# Shaping a minibinder for 2-C-methyl-D-erythritol 2,4-cyclodiphosphate synthase

A surface that mixes oily and charged groups poses a double problem: a binder has to cover the nonpolar side chains without leaving nearby charges deprived of water or a partner. This site on the bacterial enzyme 2-C-methyl-D-erythritol 2,4-cyclodiphosphate synthase is such a surface, with aromatic rings set among acidic and basic residues. The structures and binding effects described here are inferred by computation, not observed in experiments.

Target sequence: MNLKVTRPEDLSLAQRLAERSETRTGFGYDIHAFSPDPSRPLWLGCSRFEGERGLEGHSDADVLAHAIVDALLGAVGCGDIGTHFPNSDPEWRNAPSRDFLAFASRTVKDLGWAISNIDATVIAESPRLGERRNEMRENLATALGIEAGRLSVKATTAEGLGALGRREGIAAHAVATLVRTHKE

Starting minibinder, 91 residues: MEGLAREIIRRLKENPEIEEILFRLYPKDGSKRAAYLNVIRSPDDVNHVVAVAMLPGEDRPFRFSLRDPGALGRLSALLDELAENYDIKEP

The predicted pose of the binder on its target:
């Protein structure tokens, strides 16, 4: 960039261009145990898995969505999902995780950032997630208001190791990269 | 809603340690799902504030500076708009 700053307007432009190249990265992690309640549905990546054991938690317990929310909020220094929606508040107890994704996306946008990409991994012995990865990717992208190409959803097992390997629950990790915008 | 807007701005100006003020929005039409309005201080600038509502609808960004004399009017207008369909309460 060979911008020459000679007037106040030019200084403002140079500042905006420097701000647009700025990036931030956030990391999110979430884990939930399987629910003892057989009627509890399983939600992963804003997608319902019929006939599978659900996860225990306050909301729909969508561990993948929650990890993504935490990555986004962390990237802008706004804590995690619990910071904004305390567990002591029963009124959001049944909120679908697509609402928390929309909140996080709106928060980073309103703070002057755009989502560059999200890379996320689900760790589960069951259910098998491979055939549903694209569905999860599309549903999450819709909830976030971004193109699906900016989101990667991966799945792996714990190889039989530890609590996840003993099928006690499901975990997820997410990394989000943001770029500064000047569109507000 | 000018009173509430004035109190929000006063609290944020007088208490720099406050990072967020949470409000619950109870629909007046009797629906059961509450919505939220989160008034968040920018981590990058203590004088910049964003208001994020978790409800269907307006996608226009709502942000203001605590140093802007127009902040009260703009926040009051937002709260008036929300109050048309919601009871606004701090938990």
């Amino acid at each position: 960039m060979n911008l020459k700053v000679t007037r106040p307007e030019d200084l403002s432009l140079a500042q905006r261009l420097a701000e647009r190249s700025e990036t931030r990265t956030g990391f999110g992690y979430d884990i939930h145990a399987f629910s003892p309640d057989p009627s509890r549905p399983l939600w992963l990546g804003c997608s319902r898995f019929e006939g599978e054991r659900g996860l225990e938690g306050h909301s729909d317990a969508d561990v993948l969505a929650h990890a993504i929310v935490d990555a986004l909020l962390g990237a802008v220094g706004c804590g995690d999902i619990g910071t904004h929606f305390p567990n002591s508040d029963p009124e959001w107890r049944n909120a679908p995780s697509r609402d928390f994704l929309a909140f996080a996306s709106r928060t980073v946008k309103d703070l002057g950032w755009a989502i560059s990409n999200i890379d996320a991994t689900v760790i589960a012995e069951s259910p098998r997630l491979g055939e549903r990865r694209n569905e999860m990717r599309e549903n999450l992208a819709t909830a976030l208001g971004i193109e699906a190409g900016r989101l990667s959803v991966k799945a792996t097992t714990a190889e039989g190791l530890g609590a996840l390997g003993r099928r006690e629950g499901i975990a997820a990790h997410a990394v989000a990269t943001l770029v500064r915008t000047h569109k507000e | 809603m000018e009173g509430l807007a004035r109190e929000i701005i006063r609290r944020l100006k007088e208490n720099p340690e406050i990072e967020e003020i949470l409000f619950r929005l109870y629909p007046k039409d009797g629906s059961k799902r509450a919505a939220y309005l989160n008034v968040i201080r920018s981590p990058d600038d203590v004088n910049h504030v964003v208001a994020v509502a978790m409800l269907p609808g307006e996608d226009r960004p709502f942000r203001f500076s605590l140093r802007d004399p127009g902040a009260l009017g703009r926040l009051s207008a937002l709260l008036d708009e929300l109050a048309e369909n919601y009871d606004i309460k701090e938990p």

Each round edits the incumbent, the best design so far, and compares the variant with it. Edits are carried forward only when the variant comes out ahead.

## The binder's sheet and its polar partners

What happens in round 1, when the binder takes Tyr36 to Phe on strand 2 and Asp44 to Tyr in a loop?

The variant comes out far behind in the prediction, with no reliable placement on the target. In the incumbent, Tyr36 rests against target Phe85 and Trp92 and hydrogen-bonds to target Asp89, while Asp44 forms salt bridges with target Arg24 and Arg180. Phenylalanine lacks the hydroxyl for that hydrogen bond, and tyrosine lacks the charge for the bridges. Either loss could be responsible.

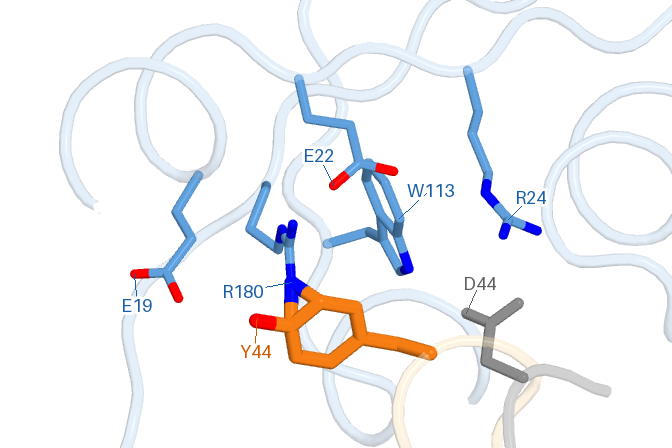
Binder Asp44 to Tyr, with the old side chain in gray, the new one in orange, and target residues including Arg24, Trp113 and Arg180 in blue. Each close-up shows one of several predicted models, with close polar atoms joined by dashes; the discussion ignores those that don't recur across predictions.

How does the binder fare in round 2, with Glu20 to Arg on strand 1 and Arg63 to Gln on strand 4?

The prediction puts it far behind and yields no trustworthy complex. The incumbent's Glu20 lies against target His84 and hydrogen-bonds to it, and its Arg63 forms a salt bridge with target Glu184. One edit reverses a charge and the other removes one, and their effects cannot be separated here.

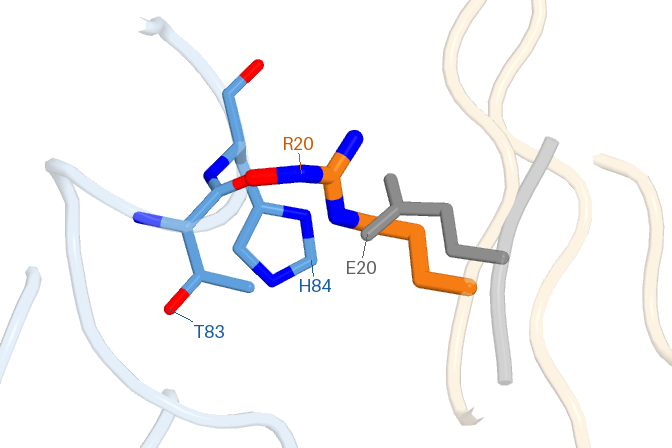
Binder Glu20 to Arg beside target Thr83 and His84.

What does round 3's single edit, Leu22 to Lys on binder strand 1, do?

It comes out behind in the prediction. Leu22 only grazes target His84 and Pro86, whereas the lysine lies against His84 and hydrogen-bonds to the backbone of target Thr83. Elsewhere, binder Met54 gains contact with target Phe103, and binder Pro43 loses target Leu111. The cost of drawing a charged group partly out of water may outweigh the new hydrogen bond, though the contacts alone do not explain the result.

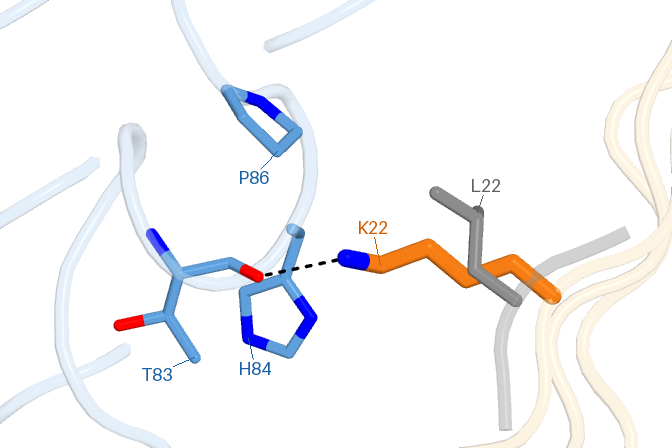
Binder Leu22 to Lys near target Thr83, His84 and Pro86.

Where does round 4 land, pairing Met54 to Val on binder strand 3 with Arg63 to Lys?

It lands far behind in the prediction, without a dependable pose. The incumbent's Met54 reaches target Phe85, Asp99 and Phe100, a span that short, branched valine may be unable to cover. Lysine keeps arginine's charge but offers target Glu184 a different reach and hydrogen-bonding geometry. Neither edit can be singled out.

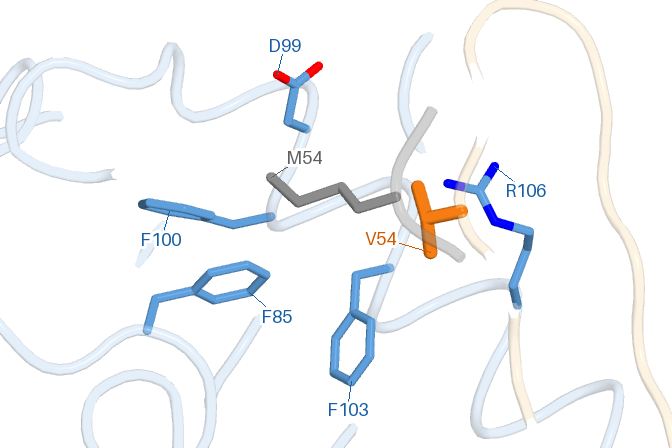
Binder Met54 to Val among target Phe85, Asp99, Phe100, Phe103 and Arg106.

What comes of Asp59 to Val, on binder strand 4, in round 5?

This variant comes out far behind in the prediction. Asp59 makes only glancing contact with target Arg106, and the variant has no credible pose to compare. A lost attraction between the two charges might matter in this sequence background, but so faint a contact explains little.

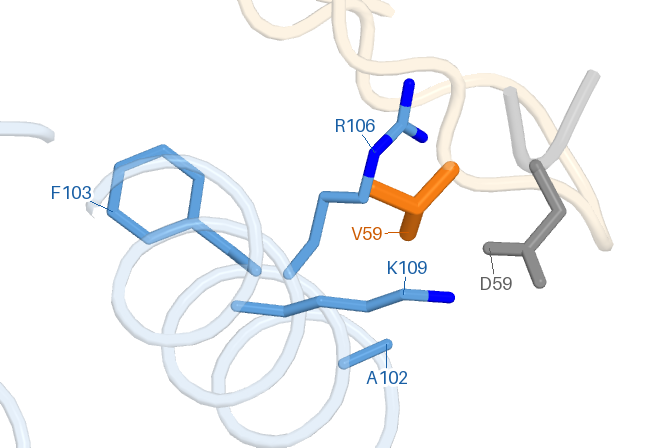
Binder Asp59 to Val, overlaid on the earlier pose, with target Ala102, Phe103, Arg106 and Lys109.

How is the binder affected by Arg63 to Glu alone, in round 6?

It falls far behind in the prediction, and its position becomes uncertain. The edit puts an acid where the incumbent has a salt bridge to target Glu184, plausibly turning attraction into repulsion. With no accompanying edit, this round shows that position 63 is itself sensitive.

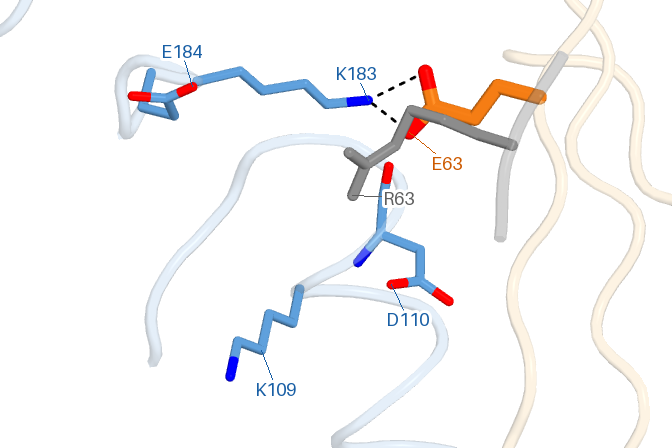
Binder Arg63 to Glu near target Lys109, Asp110, Lys183 and Glu184.

What about a larger ring on the binder, Tyr36 to Trp, in round 7?

The prediction leaves it far behind, with no settled binding mode. Tyrosine combines packing against target Phe85 and Trp92 with a hydrogen bond to target Asp89. Tryptophan is bulkier and, like the phenylalanine of round 1, has no hydroxyl, which suggests that being aromatic is not enough here.

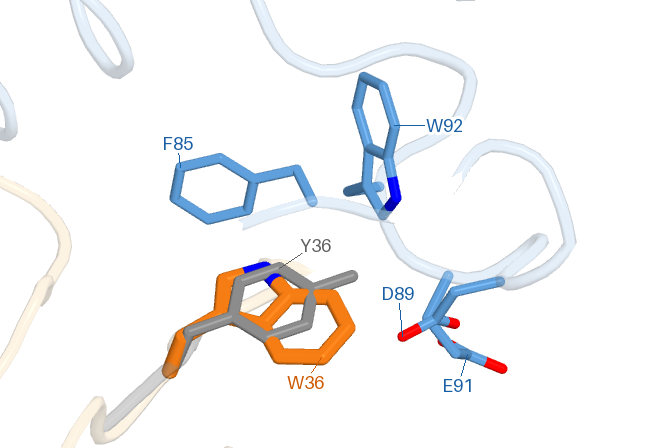
Binder Tyr36 to Trp, overlaid on the earlier pose, with target Phe85, Asp89, Glu91 and Trp92.

How does round 8 turn out, combining Arg63 to Pro with Asp80 to Glu in binder helix 2?

The pair comes out far behind in the prediction and cannot be placed reliably. Proline gives up the salt bridge to target Glu184, and its missing backbone amide hydrogen often disrupts a strand. Binder Asp80 has no lasting contact with the target, so proline is the likelier cause, although this round does not isolate it.

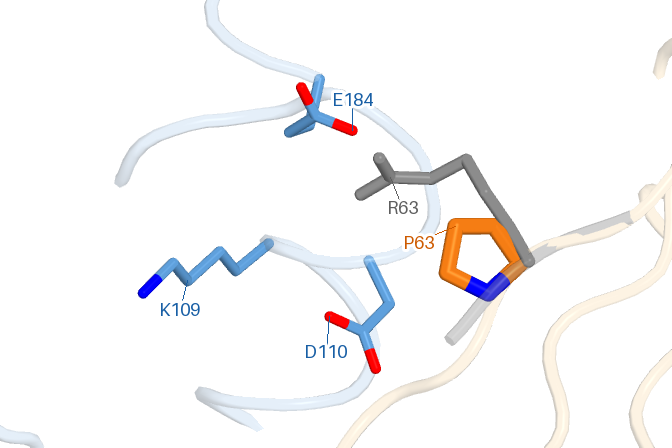
Binder Arg63 to Pro, overlaid on the earlier pose, with target Lys109, Asp110 and Glu184.

## The loops and neighbouring strands

What follows in round 9 from Lys32 to Leu in a binder loop, together with Ile40 to Leu on strand 2?

The design ends up far behind in the prediction, lacking a convincing complex. In the incumbent, Lys32 just brushes target Glu91, and Ile40 sits against target Phe103. Leucine branches differently from isoleucine and may fit that ring less well, while at position 32 it trades a loop charge for an oily group. Either edit could contribute.

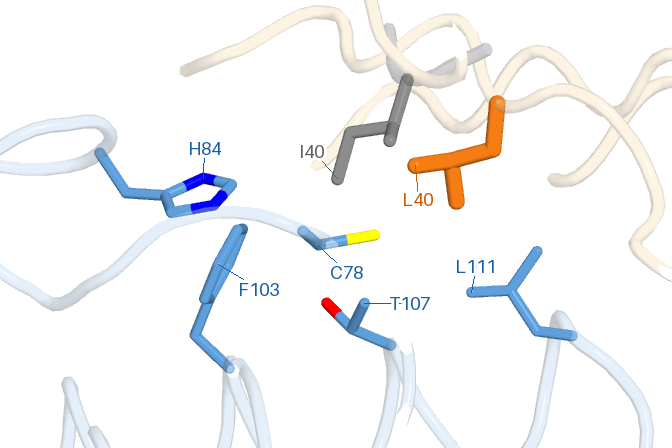
Binder Ile40 to Leu among target Cys78, His84, Phe103, Thr107 and Leu111.

How do the binder edits of round 10, Pro43 to Val in a loop and Asp59 to Glu, compare with the incumbent?

They come out far behind in the prediction, and the pose is unresolved. Pro43 nestles against target Gly77, Cys78 and Leu111, and its ring may shape the loop that carries binder Asp44. Valine would relax that constraint, but the longer acid near target Arg106 cannot be ruled out.

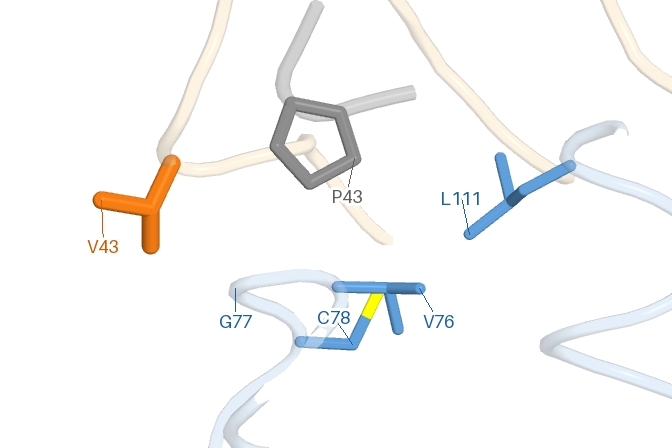
Binder Pro43 to Val beside target Val76, Gly77, Cys78 and Leu111.

What is the effect of Arg33 to Ile, in a binder loop, in round 11?

In the prediction it trails far behind, with no clear docking position. Arg33 has no persistent target partner in the incumbent, so its contacts do not account for the drop. A change in loop shape or overall charge is possible.

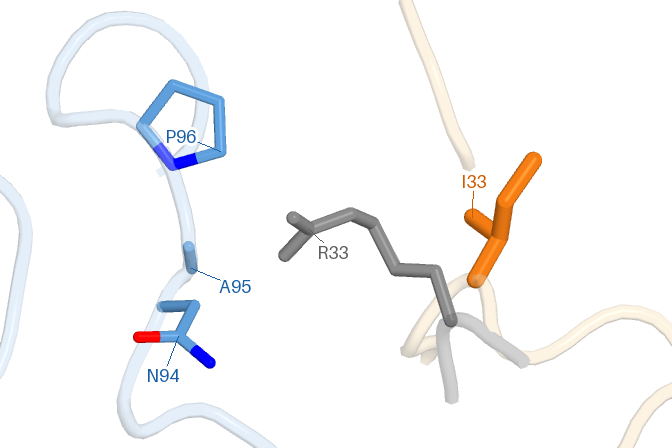
Binder Arg33 to Ile, overlaid on the earlier pose, with target Asn94, Ala95 and Pro96.

Does Lys89 to Glu, on binder strand 5, make a difference in round 12?

It comes out far behind in the prediction and gives no reliable complex, leaving the starting design as the incumbent. Lys89 does not consistently touch the target, so the contacts offer no explanation. The charge reversal might act through the binder's own fold or through longer-range electrostatics.

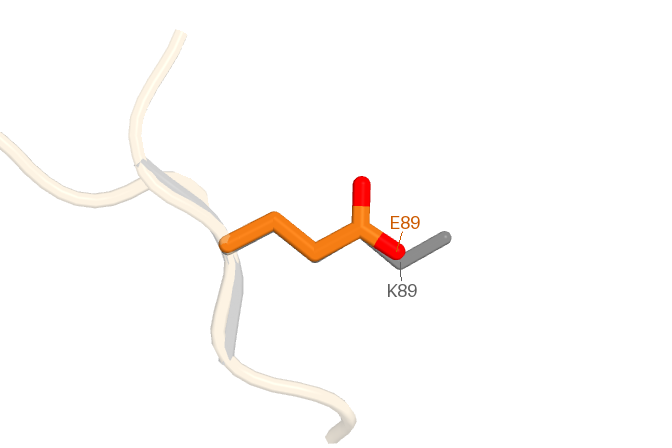
Binder Lys89 to Glu, overlaid on the earlier pose, with no target residue close enough to draw.

## The strands facing the target's helices

What happens in round 13, with Glu20 to Val on binder strand 1 and Pro61 to Ser on strand 4?

The variant comes out ahead in the prediction and becomes the incumbent. Pro61 only skims target Arg106 and Asp110, whereas serine lies against Arg106 and hydrogen-bonds to Asp110. Val20 gives up the hydrogen bond to target His84 and only lightly touches it and target Thr83. Elsewhere, binder Leu22 settles against target His84, binder Arg24 meets target Trp92, and binder Arg33 forms a salt bridge with target Asp99, while binder Pro43 loses target Leu111.

Serine can donate hydrogen bonds that proline cannot, and valine is well suited to strands, so either edit may help.

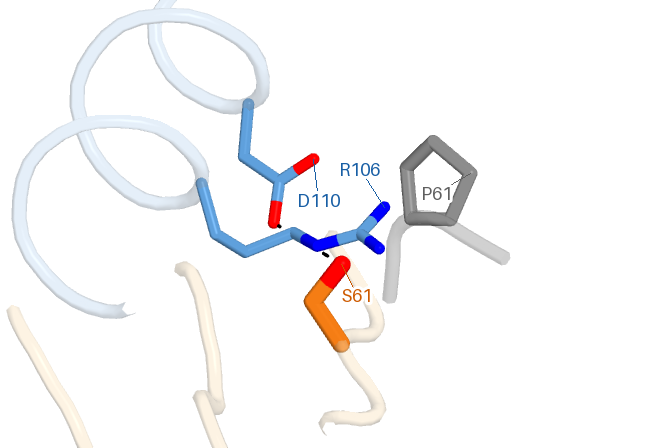
Binder Pro61 to Ser beside target Arg106 and Asp110, with the old binder overlaid on the new pose.

Where does round 14 place a binder with Phe62 to Leu on strand 4 and Pro91 to Val at the chain's end?

The prediction places it ahead, and both edits are carried forward. Phe62's faint contact with target Asp110 fades with leucine, while Val91 brushes target Asp89 where proline had no regular partner. Binder Val20 now rests on target Thr83, but target Asp99 loses its salt bridge to binder Arg33 and its packing with binder Met54. These shifts do not clearly explain the gain, which may arise within the binder.

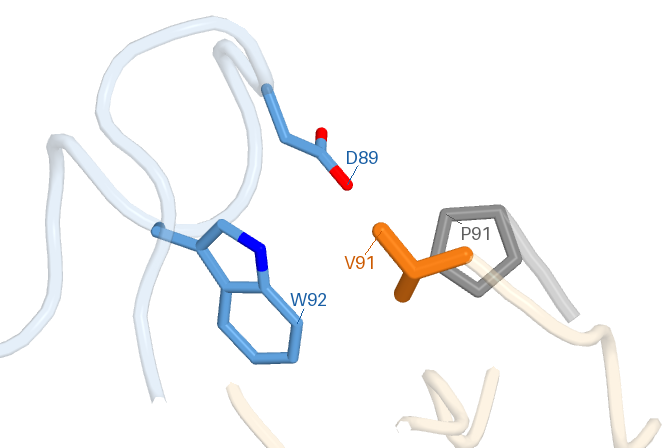
Binder Pro91 to Val near target Asp89 and Trp92.

How does round 15 go, with Met54 to Leu on binder strand 3 and Gly73 to Ala in helix 2?

It comes out about level in the prediction, so neither edit is kept. In this incumbent, Met54 contacts target Ala102 and Phe103, whereas leucine meets target Phe85, Asp99 and Phe100. Binder Leu22 loses its packing with target His84, as does binder Arg24 with target Glu91. Position 73 has no stable target contact in either form. Leucine appears to be a tolerable nonpolar substitute, at least alongside Ala73.

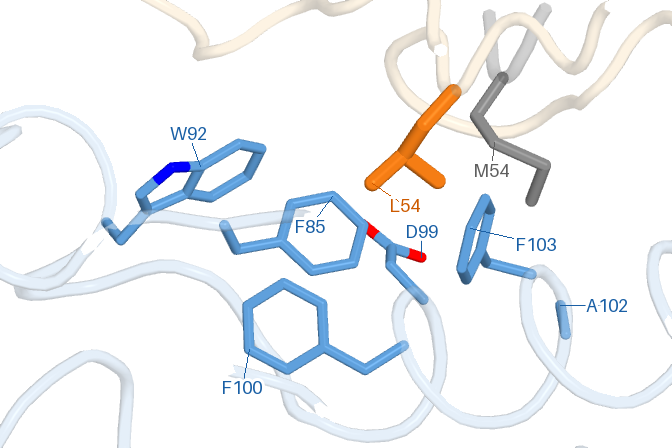
Binder Met54 to Leu among target Phe85, Trp92, Asp99, Phe100, Ala102 and Phe103.

What does the binder edit Asp59 to Val do in round 16?

It comes out ahead in the prediction and joins the incumbent. Where aspartate hardly reaches target Ala102 and Arg106, valine presses against both, and its backbone hydrogen-bonds to Arg106. Binder Tyr36 gains a hydrogen bond to the backbone of target Trp92. Binder Met54 trades target Ala102 for Phe85 and Asp99, and binder Val20 loses its packing with target Thr83.

The same edit falls far behind in round 5. The edits adopted since then, including nearby Ser61 and Leu62, may position strand 4 so that valine can meet the target's alanine and the nonpolar stem of its arginine.

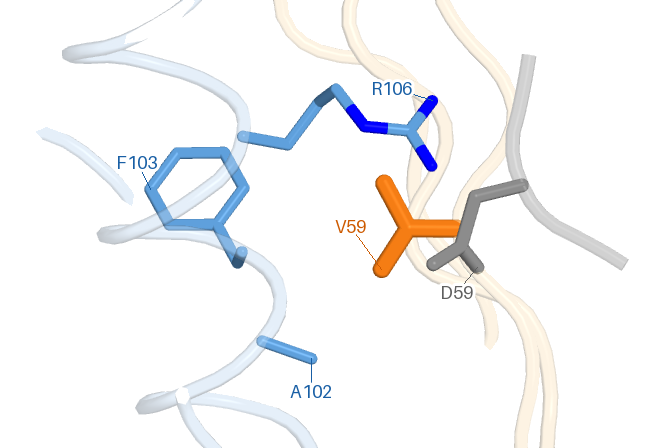
Binder Asp59 to Val beside target Ala102, Phe103 and Arg106.

## The interface as a whole

The best design in the series comes from round 16 and carries Glu20 to Val, Asp59 to Val, Pro61 to Ser, Phe62 to Leu and Pro91 to Val. It comes out far ahead of the start in the prediction, with a confidently modelled interface.

Final sequence: MEGLAREIIRRLKENPEIEVILFRLYPKDGSKRAAYLNVIRSPDDVNHVVAVAMLPGEVRSLRFSLRDPGALGRLSALLDELAENYDIKEV

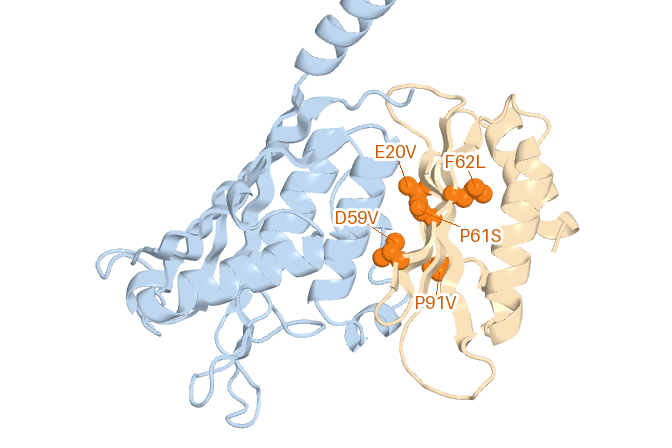
The whole final complex, with the target in pale blue, the binder in pale orange, and side chains that differ from the start as orange spheres.

The predictions favor a nonpolar binder face over the target's rings. Binder Ile40, Val52 and Met54 cover target Phe103, with Met54 also reaching target Phe85 and Phe100; leucine appears tolerable at position 54. Binder Tyr36 supplies a ring against target Phe85 and Trp92, along with a hydrogen bond. Around this centre, binder Leu22 meets target His84 and Pro86, binder Pro43 meets target Gly77 and Cys78, and binder Val50 meets target Asp110 and Leu111.

The favored design also matches polar groups. Binder Asp44 pairs with target Arg24 and Arg180, binder Arg24 with target Asp89, and binder Arg33 with target Asp99, while binder Asn38 hydrogen-bonds to the backbone of target His84. On strand 4, small, polar Ser61 engages target Arg106 and Asp110, and nonpolar Val59 is favored with the other retained edits in place, though not in the starting design. Arginine remains the preferred residue of those tried at binder position 63, yet it ends up against target Asp110 and near the like charge of target Lys183, so its original salt bridge is probably not the whole reason.

The predictions argue against giving the binder lysine at 22, isoleucine at 33, tryptophan at 36, or glutamate at 63 or 89. Replacing binder Ile40, Pro43 or Asp44, or shortening Met54 to valine, also looks risky, although that evidence comes only from paired edits. Each of these preferences may depend on the surrounding sequence, as it does at position 59.